Scientist: The target is 2-oxoglutarate ferredoxin oxidoreductase subunit gamma, from Bacillota.

Target sequence: MRLNVRFAGAGGQGVILSSVLLAKAYGLGEDMNISQTQSYGPEARGGACKAEVVISDEYIDYMKVDDVDVFIAYNQTGYDKYCSDLETKDMVLINSTLVTTNNPDHYHIPGTKIAEEMGKPQVVNMVMLGALTKLLPRLHYDKVMDAIWEDFPASLAVSNMEAFDKGYRFMEEQLLQKQSAS

Starting minibinder: KEKQIRLVLRDFAKAVVRASGDASTNTARAGGDGELLSKTAAQFTKDMSKAIKDFAENLSRVLNQ

This is the structural model for those sequences.
Amino acid sequence: MRLNVRFAGAGGQGVILSSVLLAKAYGLGEDMNISQTQSYGPEARGGACKAEVVISDEYIDYMKVDDVDVFIAYNQTGYDKYCSDLETKDMVLINSTLVTTNNPDHYHIPGTKIAEEMGKPQVVNMVMLGALTKLLPRLHYDKVMDAIWEDFPASLAVSNMEAFDKGYRFMEEQLLQKQSAS
Amino acid sequence: KEKQIRLVLRDFAKAVVRASGDASTNTARAGGDGELLSKTAAQFTKDMSKAIKDFAENLSRVLNQ
């Protein structure tokens, strides 16, 4: 198994943190080889940034992502800038509160809306990570929760874990509805 | 010692979050009769999250004096 994951959004939306947590969870849970890289686009007003993770059960001889399998966009700017080189078969998750797309095959997660309903708009990245965790192969809910607990001070950990759980359950429910409609 | 206490607190926090999510899912599926139960579950979750936060902050304060 080899999985190339790209996160994209604005600076400050937790793009890099999400990539680090994903890498930690795979490394802790599945004995996977991980390569994490980050690239800052123009960070001035409206700039975009990306972070990329390569996950493999075999040796990684190329650390940069050449072919993206999974793309997560936190805002429109990140989506517009970093989605154009994706193939139609790639998995795409969007923060549907802030991202509009013409592609009906993308996964729509109202990440900003869910975070705002919690009173914690800063946890959008954890909502999106929760939805992603439901979709990715061999990624364990408990290992991501452990990574979140370790990466935040205890005073912030519970709200981030709660946001993650809400995103996970949102995607779980969406998949059940899709299955019953077929 | 502190690391072991943090692991216990981690496991408690994970259990609270999971129970909160289960309660919300179950009360949403109950429909109109579940609306009051859903609000009660949400309030319980907020209270438990605050208690965990306060406990963690107090523990850090005691261990760092």
């Amino acid at each position: 198994m080899r999985l190339n994951v790209r996160f994209a959004g604005a600076g400050g939306q937790g793009v890099i943190l999400s990539s680090v947590l994903l890498a930690k969870a795979y490394g802790l849970g599945e004995d996977m080889n991980i390569s994490q890289t980050q690239s800052y686009g123009p960070e001035a007003r409206g700039g975009a940034c990306k972070a990329e993770v390569v996950i493999s059960d075999e040796y990684i001889d190329y650390m940069k992502v050449d072919d993206v399998d999974v793309f997560i966009a936190y805002n429109q700017t990140g989506y517009d800038k970093y989605c154009s080189d994706l193939e139609t078969k790639d998995m795409v998750l969007i923060n549907s509160t802030l991202v509009t797309t013409n592609n009906p095959d993308h996964y729509h997660i109202p990440g900003t809306k869910i975070a705002e309903e919690m009173g914690k708009p800063q946890v959008v990245n954890m909502v999106m990570l929760g939805a992603l965790t439901k979709l990715l192969p061999r990624l364990h809910y408990d290992k991501v929760m452990d990574a979140i607990w370790e990466d935040f001070p205890a005073s912030l950990a519970v709200s981030n874990m709660e946001a993650f759980d809400k995103g996970y359950r949102f995607m779980e429910e969406q998949l059940l509805q899709k299955q019953s409609a077929s | 010692k502190e690391k072991q206490i943090r692991l216990v607190l981690r496991d408690f926090a994970k259990a609270v979050v999971r129970a909160s999510g289960d309660a919300s899912t179950n009360t949403a599926r109950a429909g109109g009769d579940g609306e009051l139960l859903s609000k009660t579950a949400a309030q319980f979750t907020k209270d438990m999250s605050k208690a965990i936060k306060d406990f963690a902050e107090n523990l850090s304060r005691v261990l760092n004096q």

Colleague: All structures and outcomes here come from prediction, with no measurement of binding behind them.

Scientist: I'm deciding whether to order the binder with R10->Y and G21->D. Does it bind better or worse than the start?

Colleague: Far worse; predicted binding drops sharply. At the start, binder R10 lies against target W149 and forms a salt bridge with D146, while the backbone of binder G21 hydrogen-bonds to target R169. With both swaps, the binder cannot be placed reliably, and neither swap can be blamed alone.

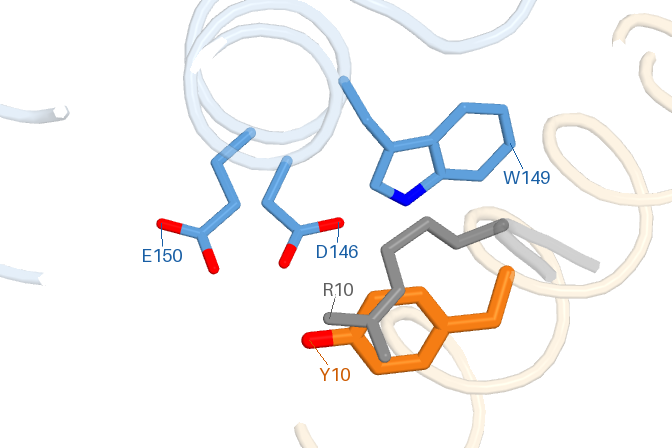
R10->Y is overlaid on the earlier pose, with the old side chain gray, the new one orange and target D146, W149 and E150 blue. Throughout, dashed lines are the polar contacts of just the one model drawn; some don't hold up in repeat predictions, and the text doesn't count them.

Scientist: Do V17->Y and D22->V reduce how well the binder holds on?

Colleague: Yes, the predicted hold is greatly reduced. Binder V17 nestles among target M145, M161, E162 and D165, and binder D22 pairs with target R169. The variant has no dependable bound arrangement. Tyrosine may be too bulky and valine cannot keep the salt bridge, but this design doesn't separate those effects.

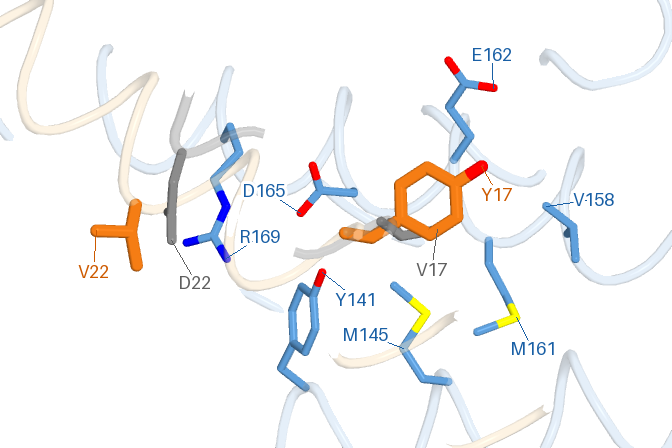
V17->Y and D22->V are shown with target M145, M161, E162, D165 and R169.

Scientist: What happens to binding with R10->I and R18->V?

Colleague: It likely goes down a long way. Binder R10 and R18 form salt bridges with target D146 and D142, respectively, and the variant finds no clear position on the target. Losing two positive charges opposite an acidic patch could explain that, as could putting two beta-branched residues in a helix.

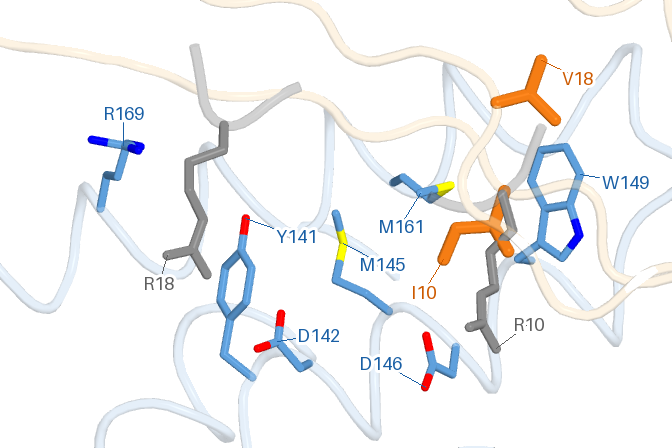
R10->I and R18->V are overlaid on the earlier pose near target D142, D146, W149 and R169.

Scientist: Is the R18->M design a weaker or stronger partner?

Colleague: Apparently neither, going by the prediction. Methionine gives up the salt bridge to target D142 and rests against Y141, while its backbone keeps the hydrogen bond to target R169. Either that charge pair matters little or the new packing makes up for it. The start remains the best design so far.

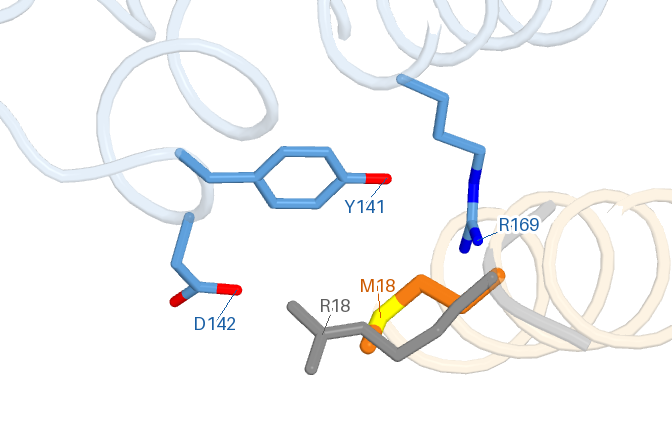
R18->M is shown beside target Y141, D142 and R169.

Scientist: Does V17->E make it bind better?

Colleague: No, it is predicted to bind far worse. Valine's contacts with target M145, M161, E162 and D165 give way to an uncertain placement. Glutamate probably suits neither half of that site, since it puts a charge against two methionines and faces two acids that would repel it.

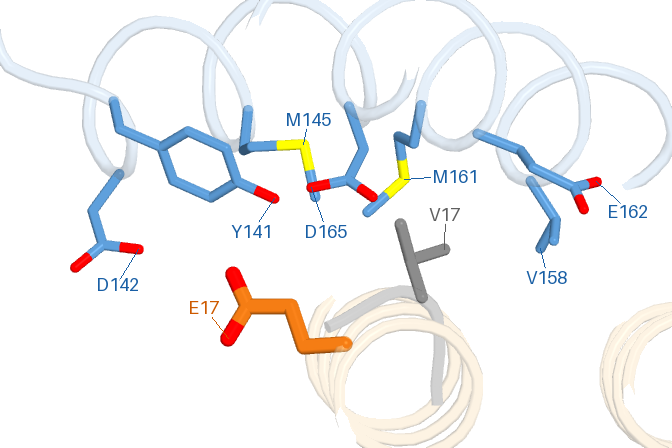
V17->E is overlaid on the earlier pose among target M145, M161, E162 and D165.

Scientist: After G21->Q, does binding go down?

Colleague: Yes, predicted binding goes down. Binder G21 comes close enough for its backbone to bond with target R169, whereas the glutamine variant has no trustworthy pose. Glutamine offers the same backbone groups, so the likely trouble is finding room for its side chain.

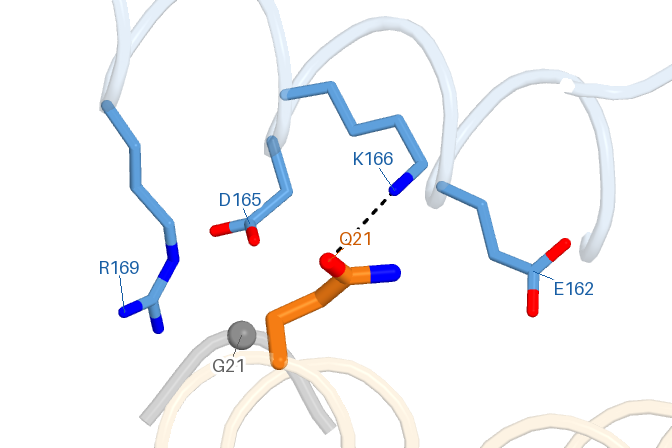
G21->Q is shown with target E162, D165, K166 and R169.

Scientist: If I order G21->W, should I expect better or worse binding than from the best design so far?

Colleague: Much worse; computed binding falls steeply. The complex becomes too uncertain to tell whether the backbone bond to target R169 survives. Tryptophan is larger than glutamine and fares worse, which fits the idea that the binder's first helix runs very close to the target here.

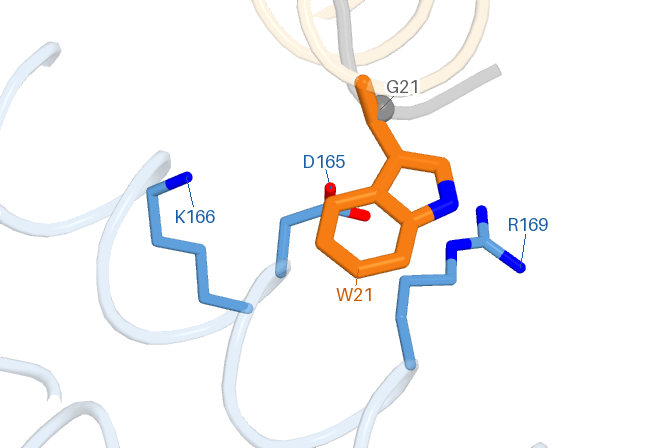
G21->W is shown near target D165, K166 and R169.

Scientist: Does K53->E loosen the binder's hold?

Colleague: No, the modelled hold is about the same. K53, on the binder's second helix, touches target S155. Glutamate keeps that contact and also reaches target V158, while elsewhere binder R18 loses its salt bridge to target D142. Position 53 seems to accept either charge, and the swap isn't carried forward.

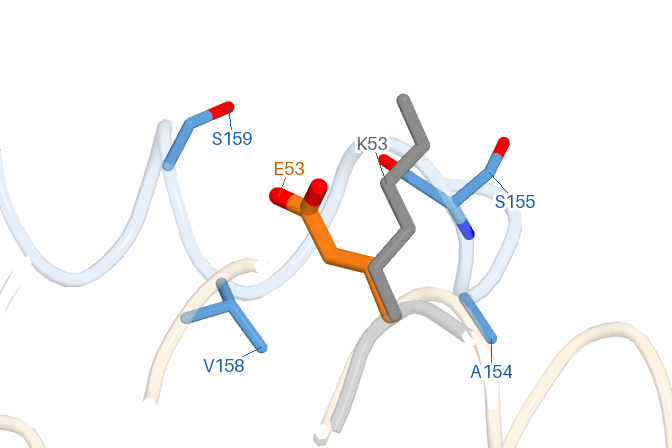
K53->E is shown beside target A154, S155, V158 and S159.

Scientist: What does R10->W do to binding?

Colleague: It likely goes up. Arginine touches target D146 and W149, and tryptophan keeps both contacts while extending to M145 and M161. The broader nonpolar contact may outweigh the lost salt bridge to D146. Elsewhere, binder R6 gains a hydrogen bond to the backbone of target F152, and binder S24 gains one to target K166. Binder K14, however, loses its contact with target M145 and its salt bridges to D142 and D146. This becomes the best design so far.

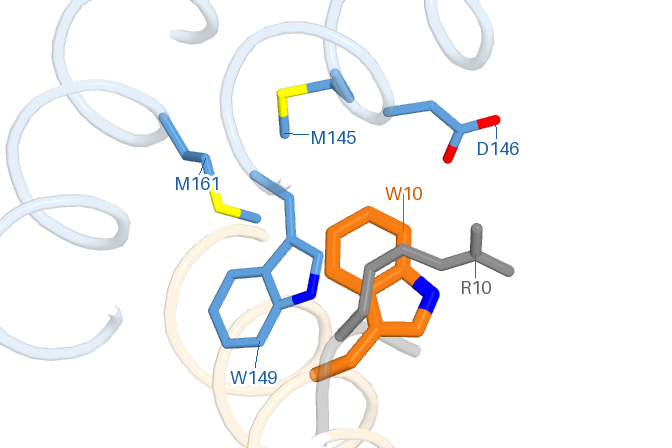
R10->W is shown with target M145, D146, W149 and M161.

Scientist: With W10 in place, do V17->Y and T25->Q make a weaker or stronger partner?

Colleague: Much weaker, it appears from the prediction. Beforehand, binder V17 sits in its site by target M145 and M161, and binder T25 hydrogen-bonds to target R169. Afterwards, no convincing complex emerges. Both designs carrying Y17 fare badly, which casts suspicion on the ring, though each includes a second swap.

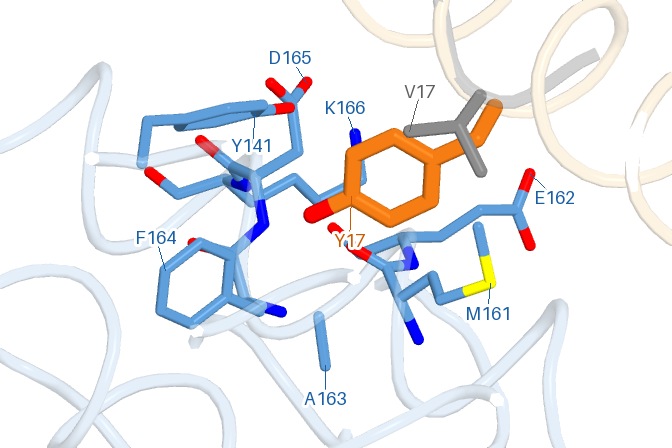
V17->Y is overlaid on the earlier pose near target Y141, M161, E162 and D165.

Scientist: Does S24->E improve binding?

Colleague: No, it is expected to bind far worse. Binder S24 hydrogen-bonds to target K166, and although glutamate might seem a natural partner for lysine, the variant cannot be positioned with confidence. The contacts don't explain so large a loss.

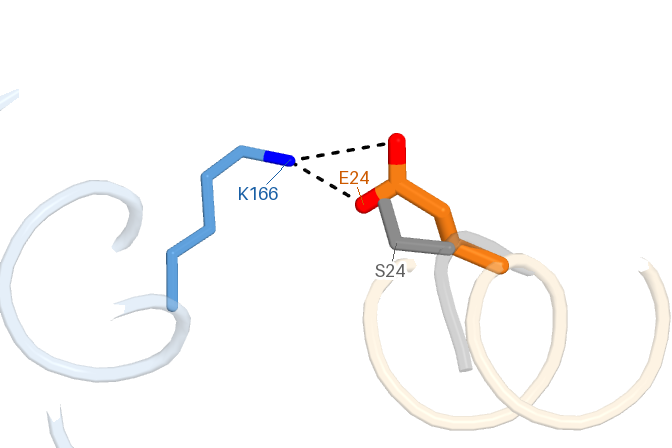
S24->E is shown next to target K166.

Scientist: Does binding fall after R6->F and L9->F?

Colleague: Yes, predicted binding falls a great deal. Binder R6 and L9 both lean on target W149, and R6 also hydrogen-bonds to the target backbone at W149 and F152. With two phenylalanines, the binding geometry is unresolved. Their side chains cannot make those bonds and may crowd W149, but each swap's share is unknown.

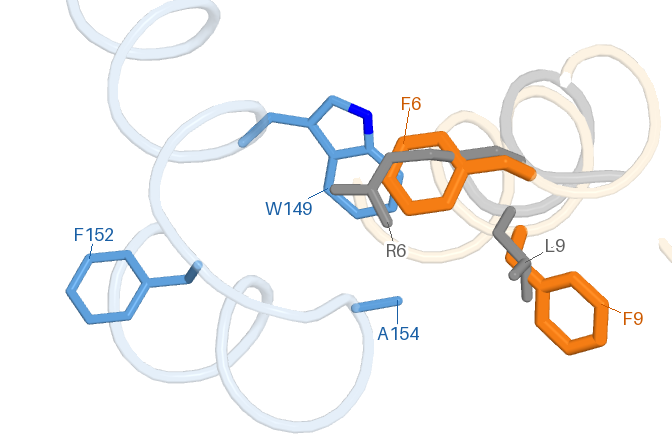
R6->F and L9->F are overlaid on the earlier pose by target W149, F152 and A154.

Scientist: I'm considering ordering V17->R. Is it better or worse than the best design so far?

Colleague: Far worse; modelled binding drops heavily, and no reliable pose replaces valine's snug fit. Target E162 and D165 might seem to invite a positive charge, yet arginine fares badly just as glutamate does. That suggests the site needs a compact nonpolar group against target M145 and M161.

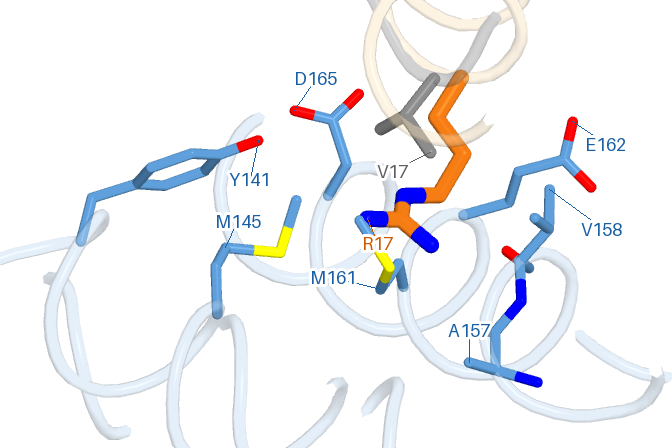
V17->R is overlaid on the earlier pose among target M145, M161, E162 and D165.

Scientist: Does W10->M reduce the hold on the target?

Colleague: No, the predicted hold becomes firmer. Tryptophan spans target M145, D146, W149 and M161, while methionine touches only W149. But binder K14 regains its contact with target M145 and its salt bridge to D146. A slimmer side chain plausibly covers W149 while leaving room for its neighbour one helical turn away. M10 is carried forward.

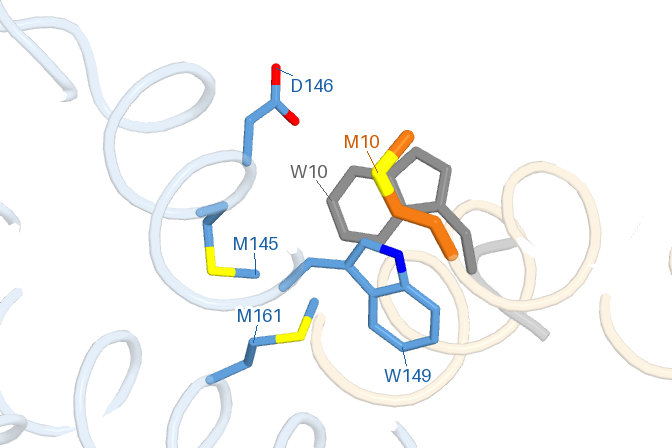
W10->M is shown with target M145, D146, W149 and M161.

Scientist: What happens when S20->K is added?

Colleague: Binding likely goes up. Binder S20 only grazes target E162, whereas lysine has the length and charge to form a salt bridge with it. That added pairing is the probable reason for the gain. The best design so far now carries M10 and K20.

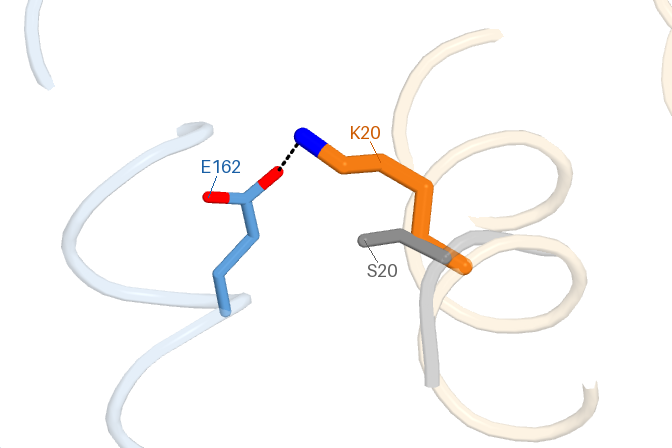
S20->K is shown beside target E162.

Scientist: Is the A13->L design a weaker or stronger partner?

Colleague: Weaker, the prediction suggests. Binder A13 sits against target W149 and M161. Leucine keeps W149 but trades M161 for V158, and binder R6 loses its hydrogen bonds to the target backbone at W149 and F152. The longer side chain may nudge the helix out of place, so the swap is dropped.

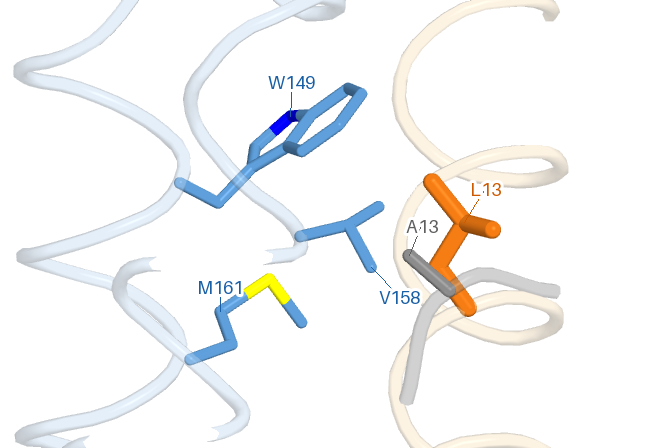
A13->L is shown among target W149, V158 and M161.

Scientist: Does G21->D on its own make the best design so far bind better?

Colleague: No, computed binding is far worse. In place of glycine's backbone bond to target R169, aspartate presses against target D165, K166 and R169. It forms a salt bridge with K166 but lies close to the like charges of E162 and D165. Binder R6 also shifts, leaving target W149 and F152 to pair with E150. Repulsion and crowding probably outweigh the new salt bridges, and crowding would fit the glutamine and tryptophan results too.

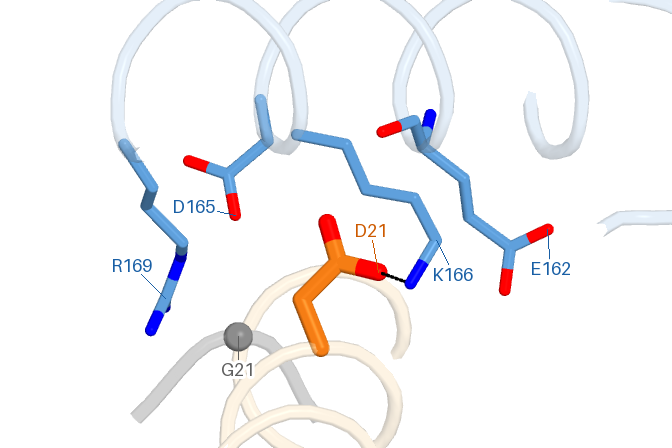
G21->D is shown with target E162, D165, K166 and R169.

Scientist: After M10->R and A13->V together, does binding go down?

Colleague: No, it is predicted to go up instead, and both swaps are kept. Binder M10 by now touches target D146 and W149; arginine keeps both contacts and adds a salt bridge to D146. Binder V13 retains alanine's contacts with target W149 and M161 and also reaches V158, while binder K14 gains a salt bridge to target D142. Valine may fill the space without the displacement suspected for leucine, but neither swap can take the credit alone.

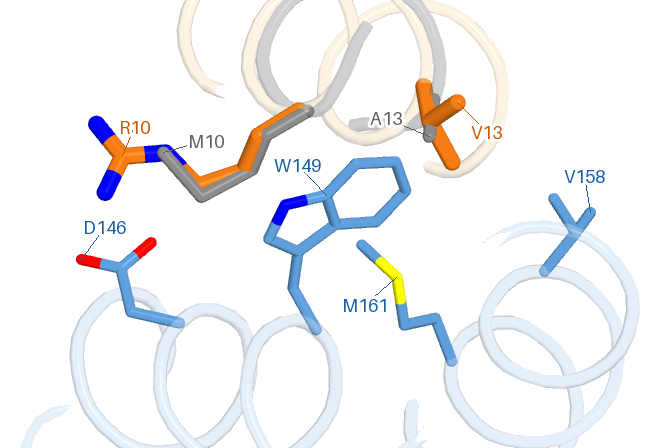
M10->R and A13->V are shown with target D146, W149, V158 and M161.

Scientist: Which design is best overall?

Colleague: That last one, which has a confidently modelled interface and is predicted to bind far better than the start. With position 10 back to arginine, it differs only by A13->V and S20->K.

Final sequence: KEKQIRLVLRDFVKAVVRAKGDASTNTARAGGDGELLSKTAAQFTKDMSKAIKDFAENLSRVLNQ

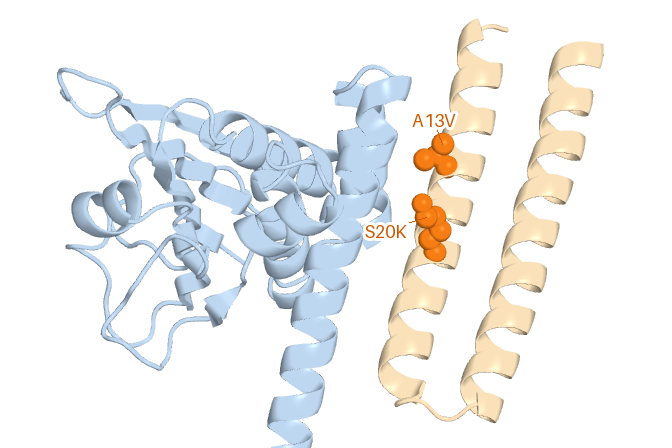
The final complex is shown with the target pale blue, the binder pale orange and the side chains that differ from the start as orange spheres.

Scientist: So what does this target want from a binder?

Colleague: The predictions favor a helix with a compact nonpolar centre and charged partners around it. Binder L9, V13 and V17 cover the patch formed by target M145, W149, V158 and M161. Around them, binder R10 and K14 meet target D146, K14 also reaches D142, and binder K20 pairs with target E162. At one end, binder R6 bonds to the target backbone at W149 and F152. At the other, binder R18, G21, D22 and T25 gather around target R169, and binder R29 pairs with target E173.

They favor keeping glycine at binder position 21, valine at 17 and serine at 24. Position 10 accommodates arginine, tryptophan or methionine, with K14's contacts worth watching, while methionine at 18 and glutamate at 53 make little difference. They disfavor added side chains at 21, long charged residues and probably rings at 17, leucine at 13, glutamate at 24, and phenylalanines together at 6 and 9.